# Side-chain replacements in a minibinder against alpha-galactosidase A

A tryptophan in a loop near the start of the alpha-galactosidase A chain offered a broad aromatic surface to the starting design, an 84-residue minibinder. All structures and binding effects described here came from computation, and none was measured experimentally.

Target sequence: MSSTHNSNVELLAVLVDWDDEEEGEYRFLVDGKHVKYVTVDPGVIPKDFQTFGPILIPLLPPFPPGEWNEGHVSKDPVSRNPVFSSYSHSDLPGISNTWHRMRIDHLEFKELRRLRQNIYVVTHPLFDQALFIKLAQFPWKIPFFEAETTAYEWIVNQGVGPKFIAHLTEAGRVIGFVLEYIEGARSADVGDLVACQDSLAQLHSLGIKHGDINKYNFLIRDGKAVLVDFESAQKCSEKKELEAEYEQIGQSLSDPSRRGGGNYLEDH

Starting binder sequence: MKKVRITPAFDPNGPAFELELIDENGKSESFVFYASDFEDVDPSPDSSLIVESIEGNKIILKQIRADGKYSYFIIVLNKEISSL

A model of the two together, with the target as the first chain:
């Protein structure tokens, strides 16, 4: 019983309150087919295990059958056992700017590596090379992915960023995108200044401000820099703003902090 | 009120952890810390990492290692997290 219930459930994403005073948010894959978004009251899952699927999933009540996609878990007021206190089918938001002709469902991919919770390197039968996907793990993140999807439209076929391959879907809704994977790339360092300057100048010549210049957003391959992470990108006709961004590159490449990737650390 | 998330990450520069601070509007700020930045981090995907406490600009992390033992780490930010 304990090890067998919810054995058809896989944890895809988690967002929890660090002090367990507000509900946790979970994205699950059920039966290898159905994504279900579940919120969980404070106190249901012990804090130590709120991000660890192998322990938290068996602690949840049995997932109800059927076509629901949003649910809530609370403690039953009488039994004090965890229960699904509600579950329903909601019309979840999606990215509306579907400018590219190709769409691929997230389940069509095989995972090679997970780079971040929402970023994967994958394979697909239609492509000889690995691909990169980036997605909104929760419905309320869609507006941020809307902006980045639109930025890829602005730079399409300009050689500034990775090639945009397709919109990424979940149950028909667009939740992110599929890009060319820049194999063999590394993050930029101070020796890459000229390559990074050339790439950013090209973006600026299109009237686009990147909005988040740091060394992790320049991928270096074969002596050239590919810009990534366009979530803050904006159309910009203000020459002074573009010049200020361009001048940030040198400092950003030599910055010992992990801005975009970290800050100063102390020993434990 | 902010939400804080720590997840394991696999990065071209080596094993890493992503710290993400997310405000009430969903705007996030993230930090990547490499296993090489700490003397005693378990990089295994079978480990888990949670926030133990936040004290001003210090975040104390607790790792439940793959072997079941605990490790503790301190991240010091260049700004306070007093709004949490």
């Amino acid at each position: 019983m304990s090890s067998t219930h919810n054995s058809n459930v896989e944890l895809l994403a988690v967002l929890v309150d660090w002090d367990d005073e507000e509900e946790g948010e979970y994205r699950f894959l059920v039966d290898g087919k159905h994504v279900k978004y579940v919120t969980v009251d404070p106190g249901v899952i012990p804090k130590d295990f709120q991000t660890f699927g192998p322990i938290l999933i068996p602690l949840l009540p049995p997932f109800p059958p059927g076509e629901w996609n949003e649910g809530h878990v609370s403690k039953d007021p009488v039994s004090r056992n965890p229960v699904f206190s509600s579950y329903s089918h909601s019309d979840l938001p999606g990215i509306s700017n579907t400018w590219h002709r190709m769409r691929i469902d997230h389940l069509e991919f095989k995972e090679l590596r997970r780079l971040r919770q929402n970023i994967y390197v994958v394979t697909h039968p239609l492509f000889d090379q690995a691909l990169f996907i980036k997605l909104a793990q929760f419905p309320w993140k869609i507006p941020f992915f809307e902006a980045e999807t639109t930025a890829y439209e602005w730079i399409v076929n300009q050689g500034v960023g990775p090639k945009f391959i397709a919109h990424l879907t979940e149950a028909g809704r667009v939740i992110g995108f599929v890009l060319e994977y820049i194999e063999g790339a590394r993050s930029a360092d101070v020796g890459d200044l000229v390559a990074c300057q050339d790439s950013l100048a090209q973006l600026h010549s299109l009237g686009i401000k990147h909005g988040d210049i740091n060394k992790y957003n320049f991928l270096i391959r074969d002596g050239k820099a590919v810009l990534v992470d366009f979530e803050s990108a904006q159309k910009c006709s203000e020459k002074k703003e573009l010049e200020a961004e361009y001048e940030q590159i040198g400092q950003s490449l030599s910055d010992p902090s992990r801005r975009g990737g970290g800050n100063y650390l102390e020993d434990h | 009120m902010k939400k804080v998330r720590i997840t394991p990450a696999f990065d071209p520069n080596g094993p890493a952890f992503e710290l993400e601070l997310i405000d009430e509007n969903g705007k996030s700020e993230s930090f990547v810390f490499y296993a090489s930045d700490f003397e005693d981090v378990d990089p295994s995907p079978d480990s888990s990492l949670i926030v133990e406490s936040i004290e001003g600009n210090k975040i104390i992390l607790k790792q439940i290692r793959a072997d079941g033992k605990y490790s503790y780490f301190i991240i010091v930010l260049n700004k306070e997290i007093s709004s949490l």

That tryptophan, target Trp18, lay against binder Val4, Val51 and Ile54. The binder also met target strands around Leu15 and Arg116, a loop containing Asp48, and the tail from Arg258 onward. Each variant carried the binder replacements named in its heading and was compared with the working design, the best obtained up to that point.

## Glutamate 52 to alanine and isoleucine 64 to aspartate

Binder Glu52 grazed target Trp18 and Lys47, while binder Ile64 packed against target Asp48 and Phe49. Replacing both gave a predicted loss, and the binder could no longer be placed reliably. An aspartate near target Asp48 may have exchanged nonpolar packing for charge repulsion, although neither replacement was tested alone.

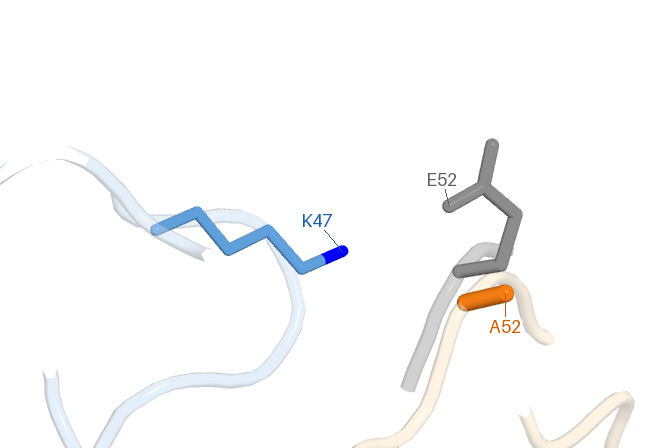
Binder glutamate 52 to alanine near target Lys47, with the old side chain gray, the new one orange and target residues blue. Throughout, dashed lines are the polar contacts of just the one model drawn; the text goes by what most predictions agree on, which may be fewer bonds.

## Phenylalanine 38 to glycine, leucine 49 to lysine, valine 51 to glutamate and isoleucine 75 to asparagine

Binder Phe38 and Ile75 rested on target Leu265, and binder Leu49 brushed target Thr51. Binder Val51 packed against target Trp18 and hydrogen-bonded through its backbone to target Lys47.

The outcome was a predicted loss, with no dependable binding orientation. Removing four hydrophobic side chains could have disturbed the interface, the binder's fold or both.

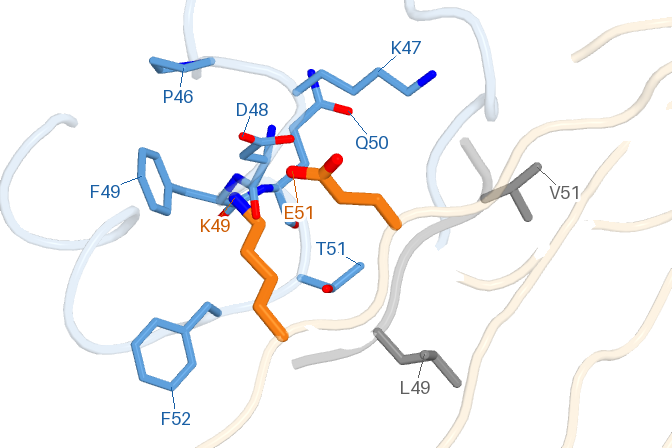
Binder valine 51 to glutamate and leucine 49 to lysine beside target Pro46 to Phe52, overlaid on the earlier pose.

## Lysine 62 to arginine and phenylalanine 73 to leucine

Binder Lys62 formed a salt bridge with target Asp48, whereas binder Phe73 had no consistent partner. Predicted binding was essentially unchanged, and the variant was not kept. Arginine preserved the bridge and leucine made no lasting contact, suggesting that either positive side chain could serve at position 62.

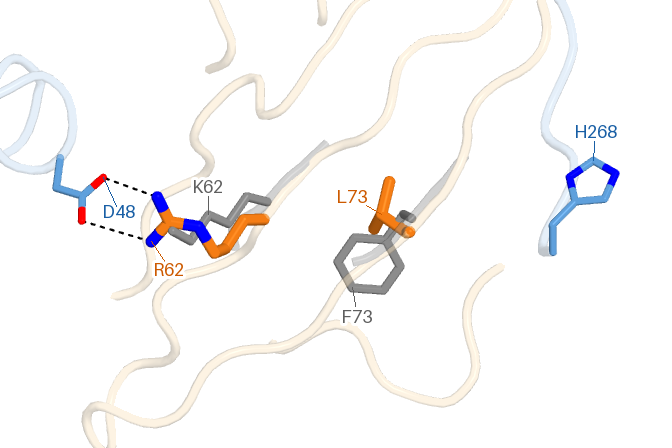
Binder lysine 62 to arginine and phenylalanine 73 to leucine, with target Asp48 and His268.

## Alanine 9 to methionine and asparagine 25 to phenylalanine

Binder Ala9 lightly touched target Arg114, Leu115 and Arg116, and binder Asn25 grazed target Phe144. The larger side chains brought a predicted loss and left the binder's position uncertain. Methionine may have crowded the target strand, but phenylalanine could also have contributed.

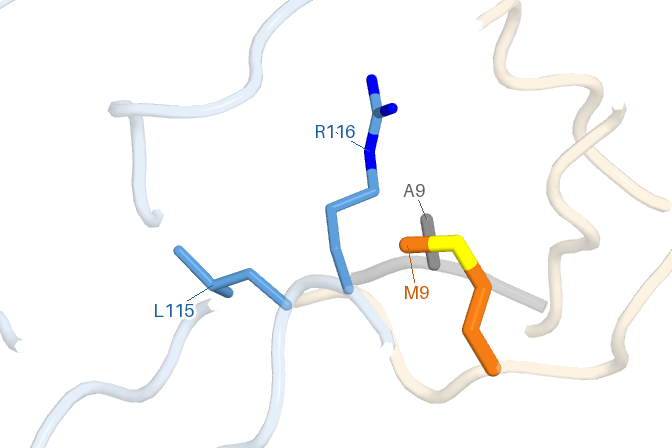
Binder alanine 9 to methionine beside target Leu115 and Arg116.

## Lysine 3 to leucine and valine 51 to glutamate

Binder Lys3 packed against target Leu15 and formed a salt bridge with target Glu25, while binder Val51 lay on target Trp18. A predicted loss followed, and no reliable complex emerged. Leucine could not supply the salt bridge, and glutamate put a charge where nonpolar packing had been, so either could have been responsible.

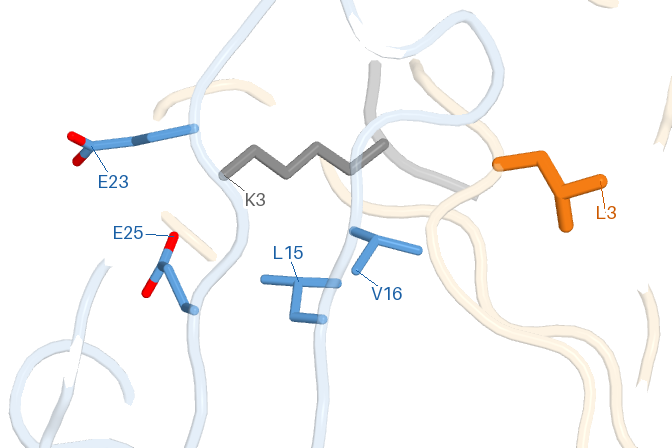
Binder lysine 3 to leucine near target Leu15, Val16, Glu23 and Glu25, overlaid on the earlier pose.

## Alanine 9 to methionine and phenylalanine 31 to threonine

Binder Ala9 skimmed target Arg114 to Arg116, and binder Phe31 made slight contact with target Arg258 and Gly261 to Asn263. This pair produced a predicted loss without a trustworthy pose. Its recurrence with methionine 9 hinted at limited room there, although losing the aromatic ring might also have mattered.

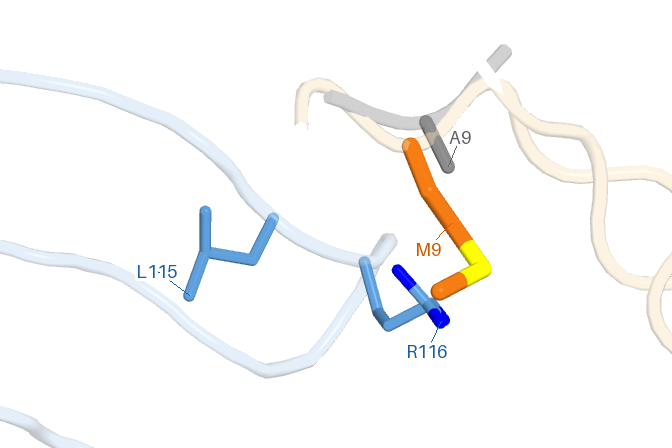
Binder alanine 9 to methionine near target Leu115 and Arg116, overlaid on the earlier pose.

## Lysine 3 to leucine and lysine 27 to asparagine

Binder Lys3 engaged target Leu15 and Glu25, while binder Lys27 only just reached target Ser232. The variant showed a predicted loss and could not be positioned with confidence. Because Lys27 made so little contact, removal of the Lys3 salt bridge seemed the likelier cause.

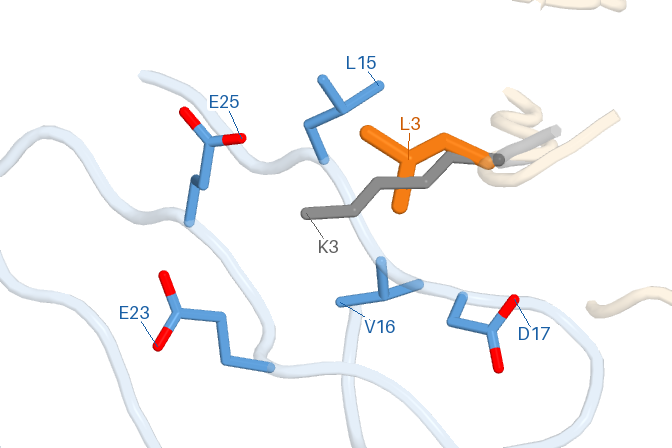
Binder lysine 3 to leucine with target Leu15, Val16, Asp17, Glu23 and Glu25.

## Glycine 26 to lysine and phenylalanine 33 to isoleucine

Binder Gly26 grazed target Trp140 and Phe144. Binder Phe33 packed against target Gly262 and Leu265 and shared a backbone hydrogen bond with target Gly261.

Predicted binding stayed about level, so the starting sequence remained the working design. The lysine packed against both aromatic residues, while the isoleucine lost steady contact with the target. The two effects may have cancelled, or both may have been small.

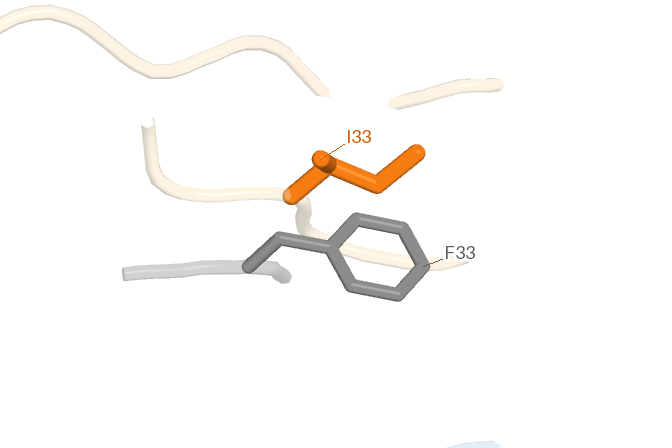
Binder phenylalanine 33 to isoleucine, with the old binder overlaid on the new pose and no target residue close enough to draw.

## Methionine 1 to glycine and serine 48 to tyrosine

Binder Met1 rested against target Glu22, and binder Ser48 against target Phe52. Their replacement gave a large predicted gain, and this variant became the working design.

The tyrosine packed against target Phe52 and Ile55 and hydrogen-bonded to the backbone of target Asp48, while the glycine only brushed target Asp17 and Glu22. Binder Lys3 and Tyr34 gained packing on target Val16 and Arg258, respectively, and binder Ile64 lost its packing on target Asp48. A ring that covered a nonpolar patch and supplied a hydrogen bond was the most plausible explanation, though tyrosine was not tested alone.

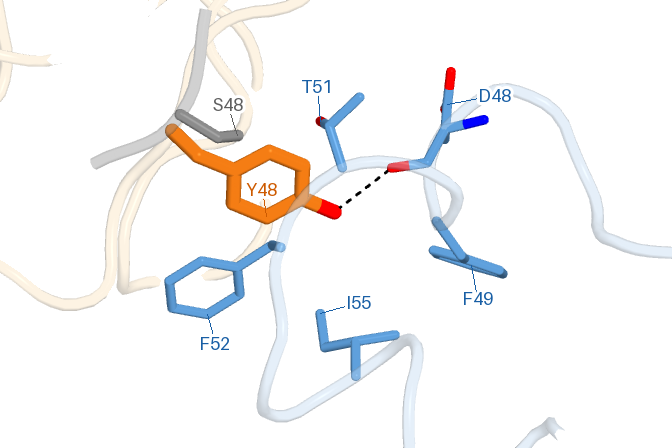
Binder serine 48 to tyrosine among target Asp48, Phe49, Thr51, Phe52 and Ile55.

## Lysine 3 to leucine and tyrosine 48 to phenylalanine

Binder Lys3 packed against target Leu15 and Val16, bonded to the backbone of target Glu23 and paired with target Glu25. Binder Tyr48 contacted target Asp48, Phe52 and Ile55.

The result was a predicted loss. Leucine packed against target Leu15 and Asp17, and phenylalanine against target Phe52 and Ile55, but their predecessors' polar bonds disappeared, as did that between binder Val51 and target Lys47. Packing alone apparently could not compensate.

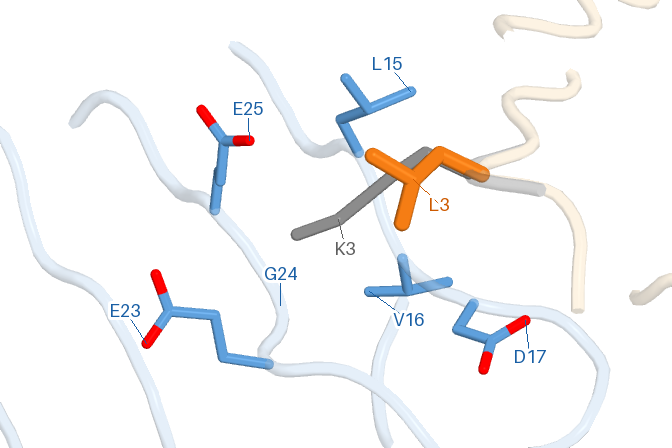
Binder lysine 3 to leucine beside target Leu15 to Asp17 and Glu23 to Glu25.

## Tyrosine 48 to tryptophan, glutamate 52 to glutamine, phenylalanine 73 to valine and leucine 77 to tyrosine

Binder Tyr48 occupied the patch at target Phe52, and the backbone of binder Glu52 bonded to target Lys47. Binder Phe73 and Leu77 skimmed the target's tail.

Together the replacements caused a predicted loss. Tryptophan kept the hydrogen bond and packing of tyrosine and added target Phe49, while glutamine kept the backbone bond. Valine had no steady partner, and tyrosine 77 only grazed the tail. These contacts did not explain the loss.

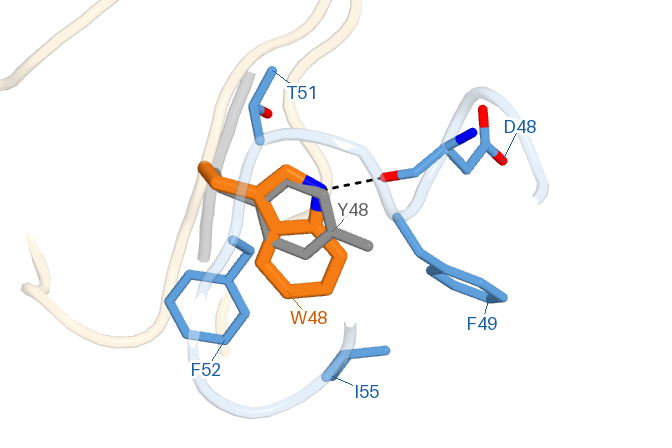
Binder tyrosine 48 to tryptophan among target Asp48, Phe49, Thr51, Phe52 and Ile55.

## Glycine 1 to methionine, tyrosine 48 to asparagine, serine 53 to lysine and asparagine 78 to aspartate

Binder Gly1 brushed target Asp17 and Glu22, and binder Ser53 brushed target Trp18. Binder Tyr48 contacted target Asp48, Phe52 and Ile55, while binder Asn78 hydrogen-bonded to target Gly261 and Asn263.

A predicted loss resulted. Asparagine 48 retained the hydrogen bond and target Phe52 but no longer reached target Ile55. Aspartate 78 traded its predecessor's bonds for a salt bridge with target Arg259, and the methionine and lysine made little contact. Reduced nonpolar coverage at position 48 was one possible cause.

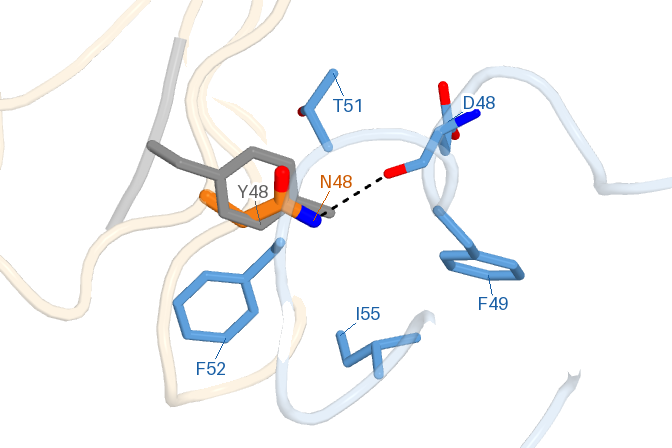
Binder tyrosine 48 to asparagine among target Asp48, Phe49, Thr51, Phe52 and Ile55.

## Isoleucine 74 to glutamine and valine 76 to tyrosine

Binder Ile74 grazed target Leu265 and Glu266. Binder Val76 packed against target Leu265 and shared a backbone hydrogen bond with target Asn263.

There was no appreciable predicted change, and the working design stood. Glutamine packed against target Asp267, and the backbone bond at position 76 moved to target Leu265. The tail seemed able to accept alternative arrangements without rewarding them.

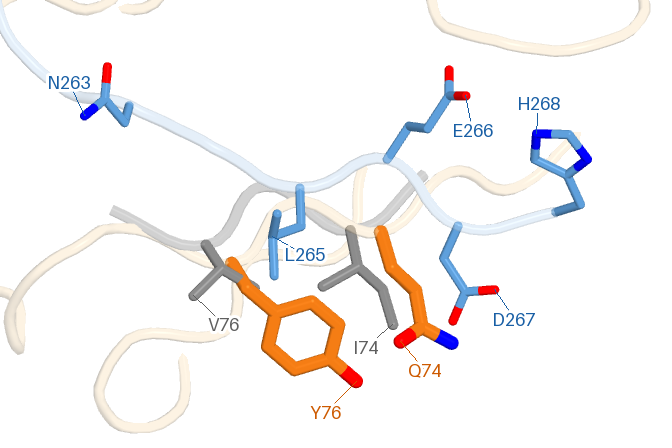
Binder valine 76 to tyrosine and isoleucine 74 to glutamine beside target Asn263 and Leu265 to His268.

## Lysine 62 to phenylalanine and asparagine 78 to leucine

Binder Lys62 paired with target Asp48, and binder Asn78 hydrogen-bonded to target Asn263 and the backbone of target Gly261. Making both nonpolar led to a large predicted loss.

Phenylalanine merely packed against target Asp48, and leucine against target Ser257. Binder Lys3 also lost its packing on target Val16. Covering a carboxylate while removing its countercharge was probably costly, although the lost hydrogen bonds may have contributed.

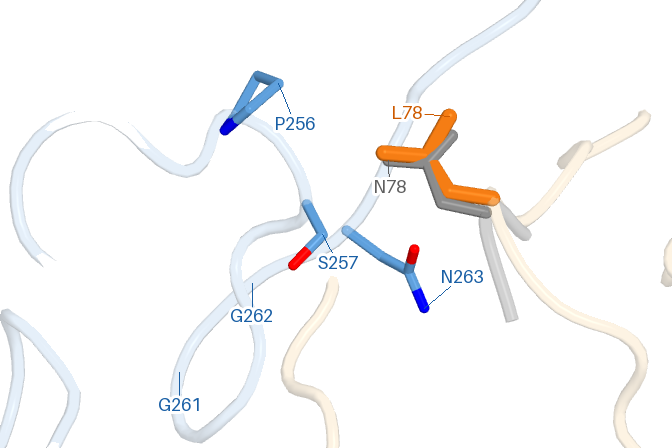
Binder asparagine 78 to leucine near target Pro256, Ser257 and Gly261 to Asn263.

## Isoleucine 22 to valine, lysine 69 to serine, serine 71 to lysine and isoleucine 74 to glutamate

Binder Ile22 packed against target Leu15 and Trp140. Binder Lys69 and Ser71 had no steady partners, and binder Ile74 skimmed the target's tail.

This combination yielded a predicted gain and became the working design. Valine retained both contacts, while the other new residues made no consistent ones. The binder shifted, adding hydrogen bonds from its Gly1 backbone to target Asp19 and from its Thr7 to target Gln117, plus packing of its Lys3 on target Asp17. Better seating may have underlain the gain, but no single replacement could be credited.

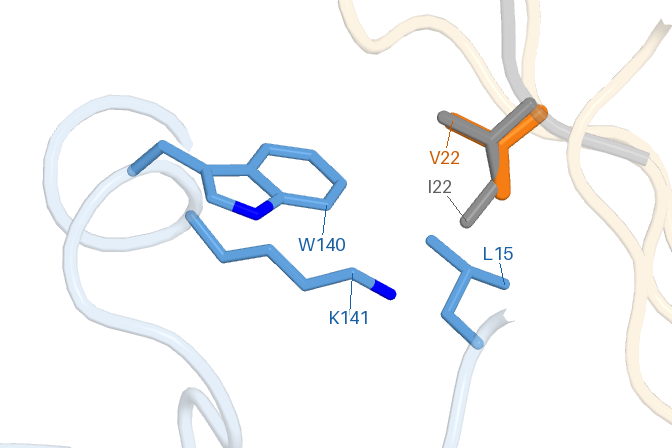
Binder isoleucine 22 to valine beside target Leu15, Trp140 and Lys141.

## Lysine 2 to leucine and glycine 26 to arginine

The backbone of binder Lys2 hydrogen-bonded to target Asp17 and Trp18, while binder Gly26 lightly touched target Trp140 and Phe144. A predicted gain made this variant the working design.

Leucine kept only the backbone bond to target Trp18. Arginine packed against target Trp140 and formed a salt bridge with target Glu25, a partner that lysine 26 had not engaged earlier. This pairing of packing and charge plausibly explained the gain, though a contribution from leucine was not excluded.

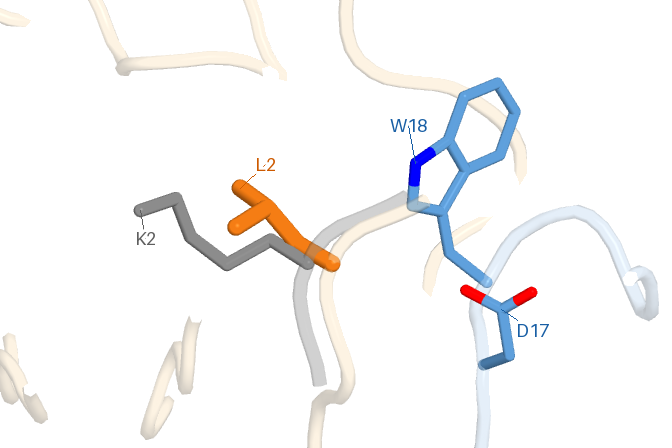
Binder lysine 2 to leucine beside target Asp17 and Trp18.

## The resulting design and the target's preferences

The last working design was the best overall, with a confidently modelled interface and a large predicted gain over the start. Its new residues were Gly1, Leu2, Val22, Arg26, Tyr48, Ser69, Lys71 and Glu74.

Final binder sequence: GLKVRITPAFDPNGPAFELELVDENRKSESFVFYASDFEDVDPSPDSYLIVESIEGNKIILKQIRADGSYKYFEIVLNKEISSL

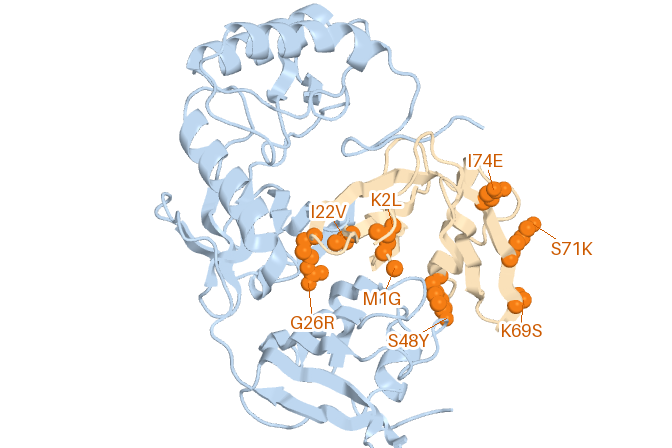
The final complex, with the target pale blue, the binder pale orange and side chains differing from the start shown as orange spheres.

The predictions favored long positive side chains facing the target's carboxylates: binder Lys3 and Arg26 at target Glu25, and lysine or arginine at binder position 62 opposite target Asp48. Tyrosine was preferred at binder position 48, where it combined packing on target Phe52 and Ile55 with a hydrogen bond. Branched nonpolar residues at binder positions 4, 51 and 54 covered target Trp18, and binder Val22 lay against target Leu15 and Trp140.

The model also held backbone bonds from binder positions 2, 4 and 10 to target Trp18, Val16 and Arg114, and hydrogen bonds from binder Arg5 and Thr7 to target Gln117. Binder Asp11, Glu20 and Asp37 paired with target Arg116, Lys141 and Arg258, respectively, although these pairings were never varied. Contacts farther along the target's tail did not persist.

With the caveat that replacements were always tested in combination, the predictions favored avoiding nonpolar residues at binder positions 3 and 62, acidic residues at 51 and 64, and added bulk at 9.